A proline, set in a short loop between a helix and a strand, is the most distinctive residue of the site considered here. The target is a DUF4258 domain-containing protein from Candidatus Giovannonibacteria, possibly a single domain of it, and the binder is a nanobody. All structures and outcomes are computed, and no experiment supports any statement about binding.

Target sequence: MDYELTRHAKERMTERRISEKLLESAILHPNKLLYDEKDKIMFKKLYAGDKRLLIVVAERAKNNLKIITIIDTSKPEEYL

Starting nanobody: EVQLVESGGGLVQAGGSLRLSCVASGIGANIEAMAWYRQPPGNERDWVATIVGDKIKYADSVKGRFTVSRDNAKNTLYLQMNSLEPEDTATYYCWDIKRIIWGQGTLVTVSS

Structure prediction before any mutation:
Amino acid sequence: MDYELTRHAKERMTERRISEKLLESAILHPNKLLYDEKDKIMFKKLYAGDKRLLIVVAERAKNNLKIITIIDTSKPEEYL
Amino acid sequence: EVQLVESGGGLVQAGGSLRLSCVASGIGANIEAMAWYRQPPGNERDWVATIVGDKIKYADSVKGRFTVSRDNAKNTLYLQMNSLEPEDTATYYCWDIKRIIWGQGTLVTVSS
Repeated sequence: MDYELTRHAKERMTERRISEKLLESAILHPNKLLYDEKDKIMFKKLYAGDKRLLIVVAERAKNNLKIITIIDTSKPEEYL
Repeated sequence: EVQLVESGGGLVQAGGSLRLSCVASGIGANIEAMAWYRQPPGNERDWVATIVGDKIKYADSVKGRFTVSRDNAKNTLYLQMNSLEPEDTATYYCWDIKRIIWGQGTLVTVSS
């Protein structure tokens, strides 16, 4: 599967030390997914022993998934 | 262009089994990279399982009870659900990972 990382998403991943492997796992098998009918998608993935949550914010593009940004939080219970 | 249609949902008692189907149709349809999700009433969609090529992964809550399989000749993805519990009650969706499309869902109700 091909996805496109925006420059903003790449910068956020670097700032938060999120690997592309973790990003891919969040896209392929998230714990939860929120789908907006305007083609906005939020993939929610628990990691680090379920103590942290990665939220991948994406849009459906014509031929692929466009990753707009990521959110990384230590309070997964507030977002699940 | 590509459409996904789920079926096989229904009412079943706890401990029972159901098999869901997801048929992919349209030009260029295939089931190489697919997932199952479920949406309990009033909640977000929970991931159930993902199949990409020969690799299959399951959510912990269904591991050992649910099995994903596919029939490439029929462009059909299956979810075999055994030992069903009331907490499995949800609308089940298949998801085409590459095309970012959903089916319309099939309702599974597990009664105690």

Numbering is sequential along each chain and follows no antibody convention. In the starting model, the nanobody's framework residues Tyr37 and Trp47 rest against that proline, Pro30, while its Arg45 and Trp47 form backbone hydrogen bonds with the target strand at Leu33 and Asn31. CDR2 faces the target's Leu28 and His29, and CDR3 reaches its Met1, Arg60 and Leu65. Each variant is built from, and compared with, the best design so far, called the working design.

For Trp95Tyr + Ile101Val, the predicted verdict is worse binding. Both CDR3 residues are peripheral beforehand, Trp95 grazing the target's Ile41 and Ile101 its Arg60, yet the variant has no reliably modelled pose. Such faint contacts do not explain the loss, and the starting design is retained.

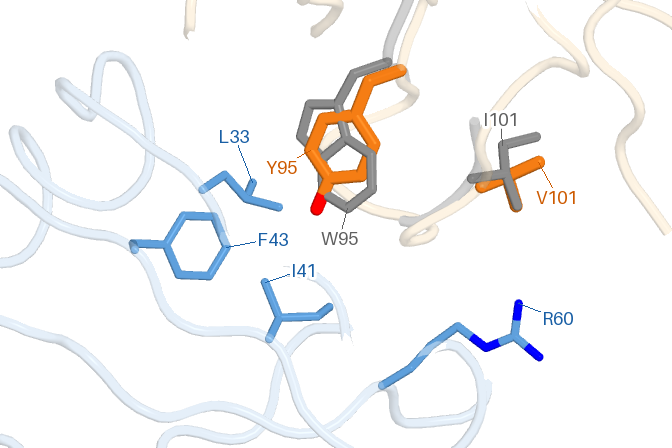
Trp95Tyr + Ile101Val near the target's Leu33, Ile41, Phe43 and Arg60, with old side chains in gray, new ones in orange and target residues in blue. These views use one predicted model apiece and draw its polar contacts as dashes; some don't hold up in repeat predictions, and the text doesn't count them.

For binding to the target, Ile100Asp + Ile101Thr is predicted to be harmful. Ile100 lies against the target's Arg60 and Leu65, and its backbone hydrogen-bonds to Arg60. Aspartate might seem a natural partner for arginine, but with these two polar replacements no convincing complex emerges. The cost of placing a charge beside Leu65 may contribute.

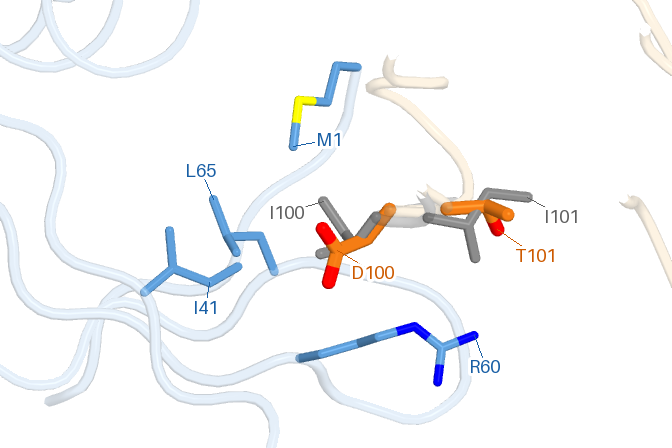
Ile100Asp + Ile101Thr overlaid on the earlier pose, with the target's Met1, Ile41, Arg60 and Leu65.

In short, Thr50Ala likely weakens binding in the model. This CDR2 threonine both hydrogen-bonds to the backbone of the target's Leu28 and packs against that residue. Alanine has no hydroxyl and less bulk, and the pose becomes uncertain. Because the mutation is made alone, the loss can be assigned to position 50.

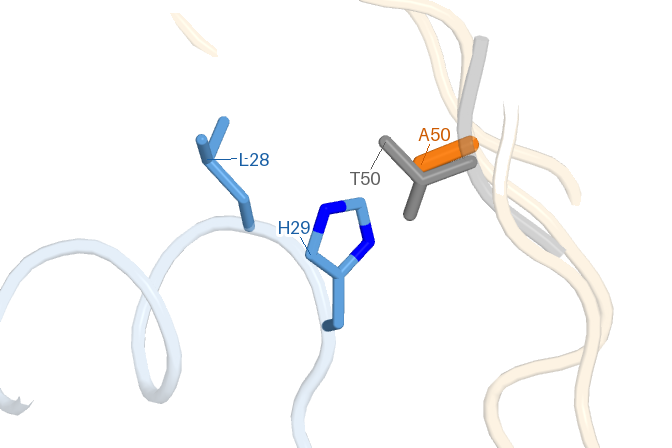
Thr50Ala beside the target's Leu28 and His29.

Provided Lys55Glu + Ile97Val is present, the nanobody's hold is expected to tighten. Position 55, in CDR2, makes no persistent target contact with either charge. In CDR3, Ile97 touches the target's Met1 and Leu28, whereas the shorter valine keeps only Met1, and the nanobody's Asn43 newly meets the target's Leu34. A small adjustment in seating could underlie the gain, although neither mutation is isolated. Both enter the working design.

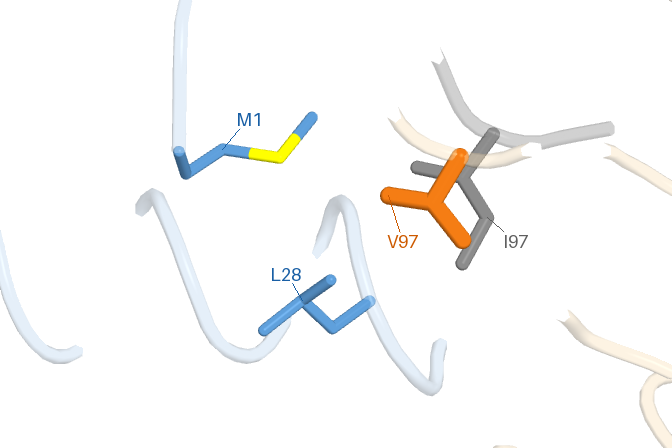
Ile97Val with the target's Met1 and Leu28.

It seems that Thr50Ser + Lys98Ser is strongly unfavorable to predicted binding. Thr50 supplies its hydrogen bond to the target's Leu28 backbone, while Lys98 in CDR3 only brushes the target's Asn63. Serine retains a hydroxyl, yet no dependable pose remains. Threonine's methyl group may help orient that hydroxyl, but the loss of the lysine could equally be responsible.

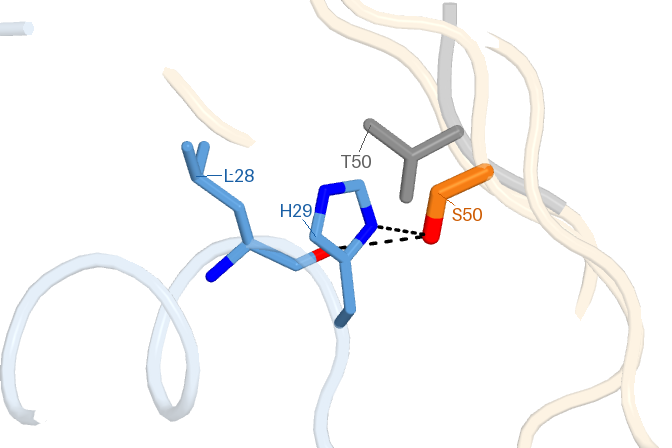
Thr50Ser next to the target's Leu28 and His29.

For Lys98Tyr + Arg99Tyr, the computed verdict is much worse binding. Both CDR3 residues skim the target's Asn63, and Arg99 also skims its Arg60. Exchanging two flexible, positive side chains for aromatic rings leaves the complex without a settled arrangement. The weak original contacts do not account for so large an effect.

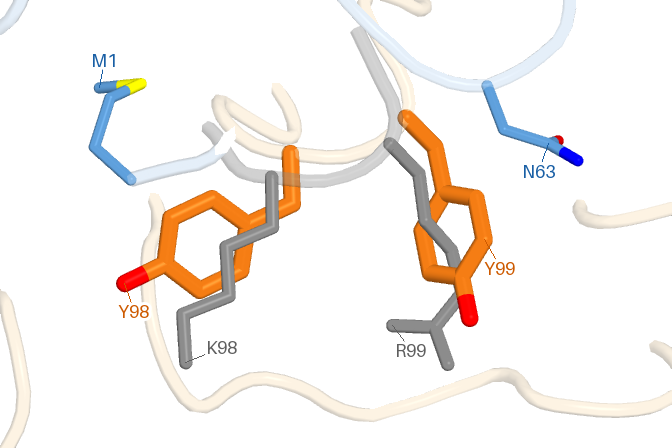
Lys98Tyr + Arg99Tyr near the target's Met1 and Asn63.

As far as binding is concerned, Lys57Asp + Ile100Ser is predicted to be very harmful. Lys57 in CDR2 lies along the target's His29, and Ile100 sits against its Arg60 and Leu65. Both replacements are short and polar, offering little hydrocarbon surface to those partners, which may be why the nanobody can no longer be placed with confidence.

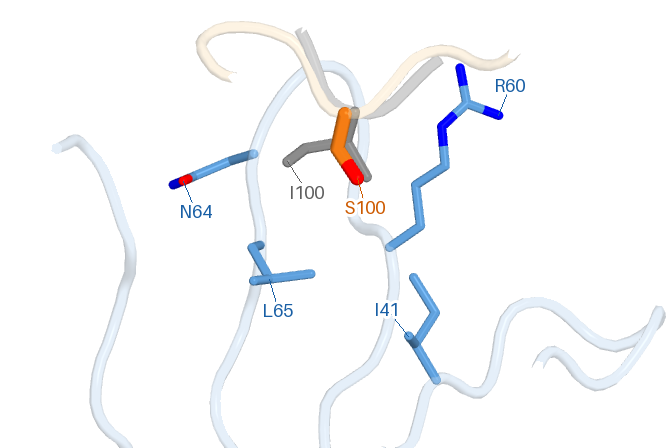
Ile100Ser overlaid on the earlier pose, with the target's Ile41, Arg60, Asn64 and Leu65.

Put briefly, Lys57Asp + Val97Ala likely binds far less well, as modelled. The side chains that meet the target's His29 and Met1, respectively, are both shortened, and no credible pose is found. The recurrence of Lys57Asp casts suspicion on the charge reversal, although each time it accompanies another potentially damaging mutation.

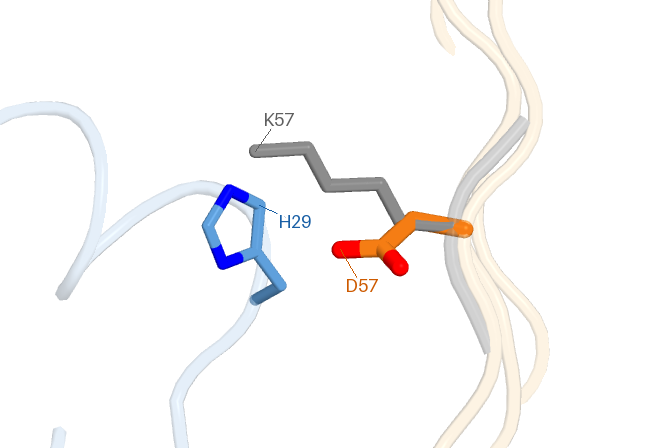
Lys57Asp overlaid on the earlier pose, beside the target's His29.

With Val97Ile + Arg99Lys in place, the nanobody's hold is expected to loosen. Isoleucine regains the target's Leu28 alongside Met1, but the contact between the nanobody's Asn43 and the target's Leu34 disappears. Lys99 remains marginal, grazing the target's Arg60 and Lys62 where arginine grazed Arg60 and Asn63. This mirrors the earlier shift at position 97 and suggests that valine fits better, with the caveat that Arg99 also changes. The working design keeps Val97.

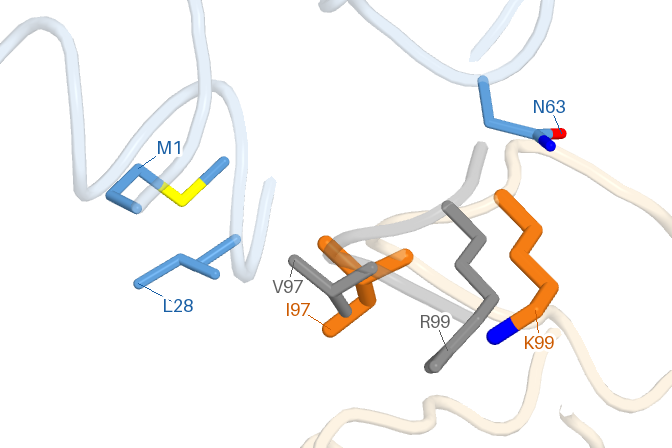
Val97Ile + Arg99Lys with the target's Met1, Leu28 and Asn63.

Val52Arg, placed in the working design, appears favorable to predicted binding. Valine at this CDR2 position scarcely reaches the target's Leu28. Arginine packs against that leucine and forms a salt bridge with Glu24 on the same target helix. Its long aliphatic stem and charged tip plausibly suit a surface where a hydrophobic residue lies a turn away from an acidic one. Arg52 is carried forward.

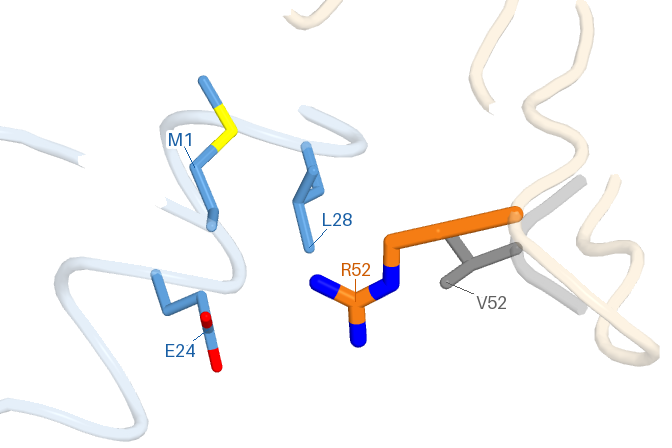
Val52Arg with the target's Met1, Glu24 and Leu28.

For Thr50Leu + Ile100Gly, the prediction is far worse binding. Leucine cannot reproduce the hydrogen bond from Thr50 to the target's Leu28 backbone. Glycine removes the side chain that meets the target's Arg60 and Leu65, and may also make CDR3 more flexible. Either change could explain why the pose is no longer well defined.

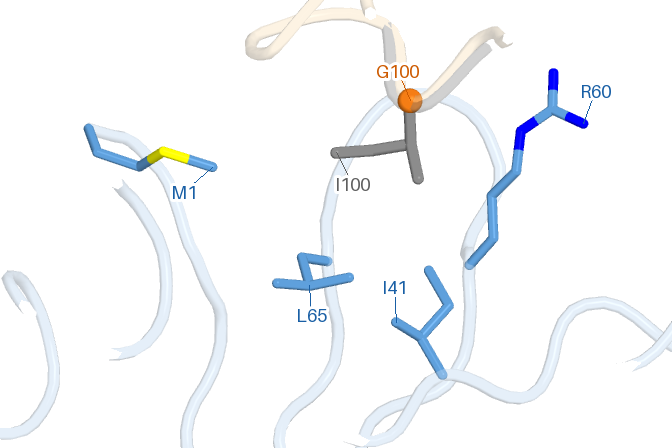
Ile100Gly overlaid on the earlier pose, with the target's Met1, Ile41, Arg60 and Leu65.

For association with the target, Trp95Asp + Ile100Phe is computed to be severely harmful. Phenylalanine preserves packing on the target's Arg60 and Leu65 and extends it to Ile27, Ile41 and Phe43, but the backbone hydrogen bond to Arg60 is lost. Asp95 makes no lasting contact where tryptophan brushed the target's Phe43, and the nanobody's Val97 leaves the target's Met1. The ring may displace CDR3, or the aspartate may be poorly tolerated near hydrophobic residues. Broader packing at one position does not ensure a better interface.

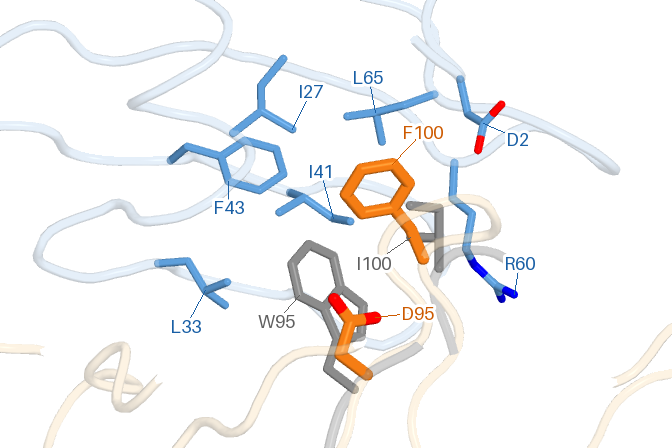
Trp95Asp + Ile100Phe among the target's Asp2, Ile27, Leu33, Ile41, Phe43, Arg60 and Leu65.

In summary, Trp95Met + Ile100Ala likely gives much better binding in the model. Methionine packs against the target's Leu33, whereas tryptophan only grazed its Phe43. Alanine still touches the target's Arg60, while giving up Leu65 and the backbone hydrogen bond. Elsewhere, the nanobody's Glu32 and Arg52 gain contact with the target's Met1, and Thr50 again packs on its Leu28. Two smaller nonpolar side chains may let the loops settle closer, though their contributions cannot be separated. Both join the working design.

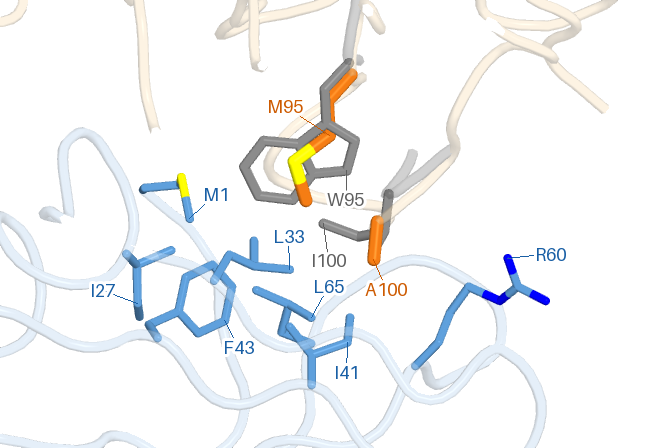
Trp95Met + Ile100Ala among the target's Met1, Ile27, Leu33, Ile41, Phe43, Arg60 and Leu65.

Once Arg52Tyr is introduced, the nanobody's grip is expected to slacken. Tyrosine maintains packing on the target's Met1 and Leu28 and adds a hydrogen bond to the Met1 backbone, but forfeits the salt bridge to Glu24. The nanobody's Asn43 picks up the target's Leu34, while its Glu32, Met95 and Val97 lose Met1, Leu33 and Ile27, respectively. The charge pair thus appears more valuable than the new hydrogen bond, and Arg52 stays.

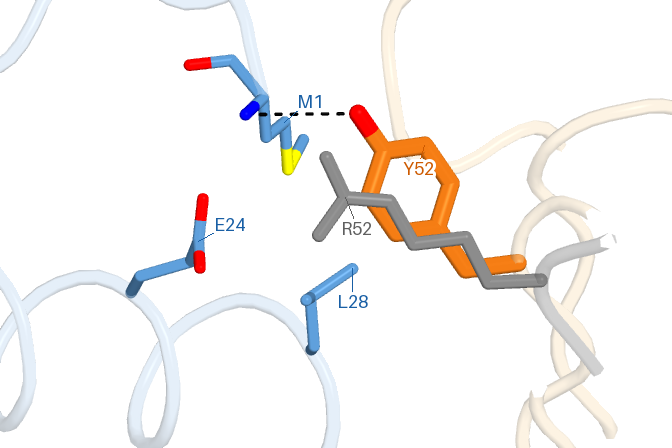
Arg52Tyr with the target's Met1, Glu24 and Leu28.

Lys98Thr seems, by prediction, unfavorable to binding. In the present working design the once peripheral Lys98 forms a salt bridge with the target's Asp2, packs on its Asn64 and makes a backbone hydrogen bond with its Leu65. Threonine, short and uncharged, only skims this region. The nanobody's Glu32 and Met95 also lose their packing, suggesting that the lysine helps to position the loops.

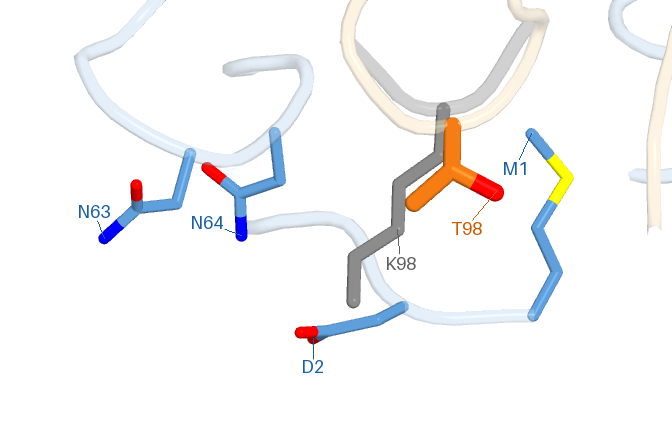
Lys98Thr near the target's Met1, Asp2, Asn63 and Asn64.

For Thr50Ile, the modelled verdict is much worse binding. Isoleucine shares threonine's branched shape, but is larger and cannot donate a side-chain hydrogen bond to the target's Leu28 backbone. No trustworthy pose results. Together with the alanine variant, this suggests that nonpolar packing alone is insufficient here.

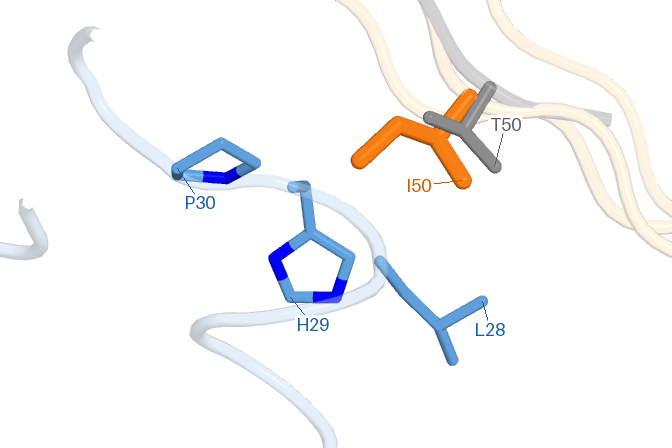
Thr50Ile overlaid on the earlier pose, with the target's Leu28, His29 and Pro30.

With respect to binding, Arg52Met + Ala100Glu is predicted to be highly detrimental. Methionine might still cover the target's Met1 and Leu28, but cannot pair with its Glu24. Glutamate puts bulk and charge where alanine sat against the target's Arg60. The nanobody finds no clear placement, so any attraction to Arg60 apparently fails to compensate.

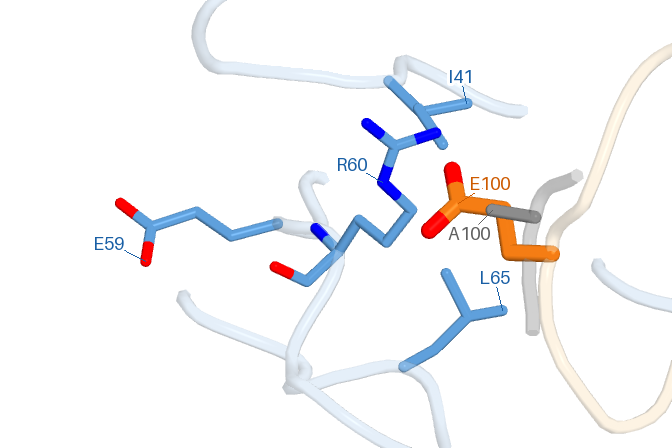
Ala100Glu overlaid on the earlier pose, with the target's Ile41, Glu59, Arg60 and Leu65.

In brief, Arg52Ser + Met95Ile likely binds far worse in the calculation. Serine has neither the reach to cover the target's Met1 and Leu28 nor the charge to engage its Glu24. Isoleucine is more rigid than methionine and may fit less easily against the target's Leu33. The pose becomes unreliable, and neither mutation is adopted.

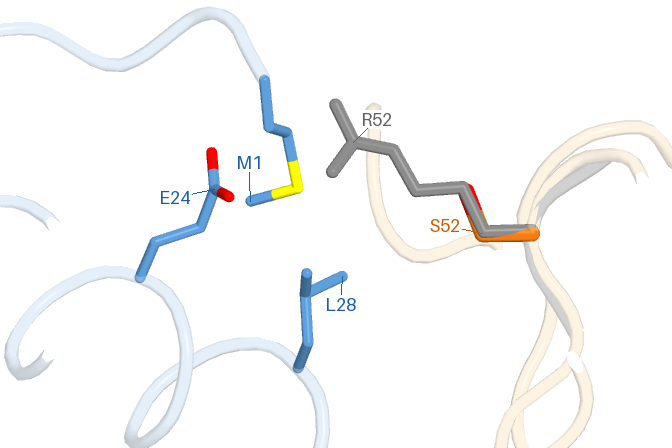
Arg52Ser overlaid on the earlier pose, with the target's Met1, Glu24 and Leu28.

The best design overall therefore carries Val52Arg + Lys55Glu + Trp95Met + Ile97Val + Ile100Ala. Its interface is modelled with confidence, and its predicted binding is far better than that of the starting nanobody.

Final sequence: EVQLVESGGGLVQAGGSLRLSCVASGIGANIEAMAWYRQPPGNERDWVATIRGDEIKYADSVKGRFTVSRDNAKNTLYLQMNSLEPEDTATYYCMDVKRAIWGQGTLVTVSS

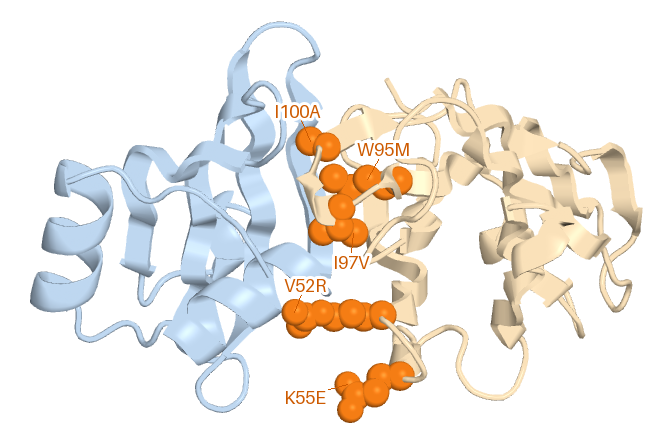
The final complex, with the target in pale blue, the nanobody in pale orange and the side chains that differ from the start as orange spheres.

The predictions favor a binder that lays its framework along the target's Pro30 loop and the following strand. The nanobody's Tyr37, Trp47 and Trp102 provide aromatic packing, Arg45 and Trp47 provide backbone hydrogen bonds, and Glu44 and Asp46 pair with the target's Lys44 and Lys32. These positions are never varied, so their importance is inferred from the structure alone.

The firmest preferences, each supported by single mutations, are threonine at nanobody position 50 to bond with the target's Leu28 backbone, arginine at 52 to span its Leu28 and Glu24, and lysine at 98 to reach its Asp2. Paired mutations further favor lysine at 57 against the target's His29 and modest nonpolar side chains in CDR3: Met95 against the target's Leu33, Val97 against its Met1 and Ile27, and Ala100 against its Arg60. The modelled results argue against replacing Thr50 or removing the positive charge at 52 or 98. More tentatively, they disfavor aspartate at 57 or 95, and a polar, acidic or aromatic side chain, or none at all, at 100.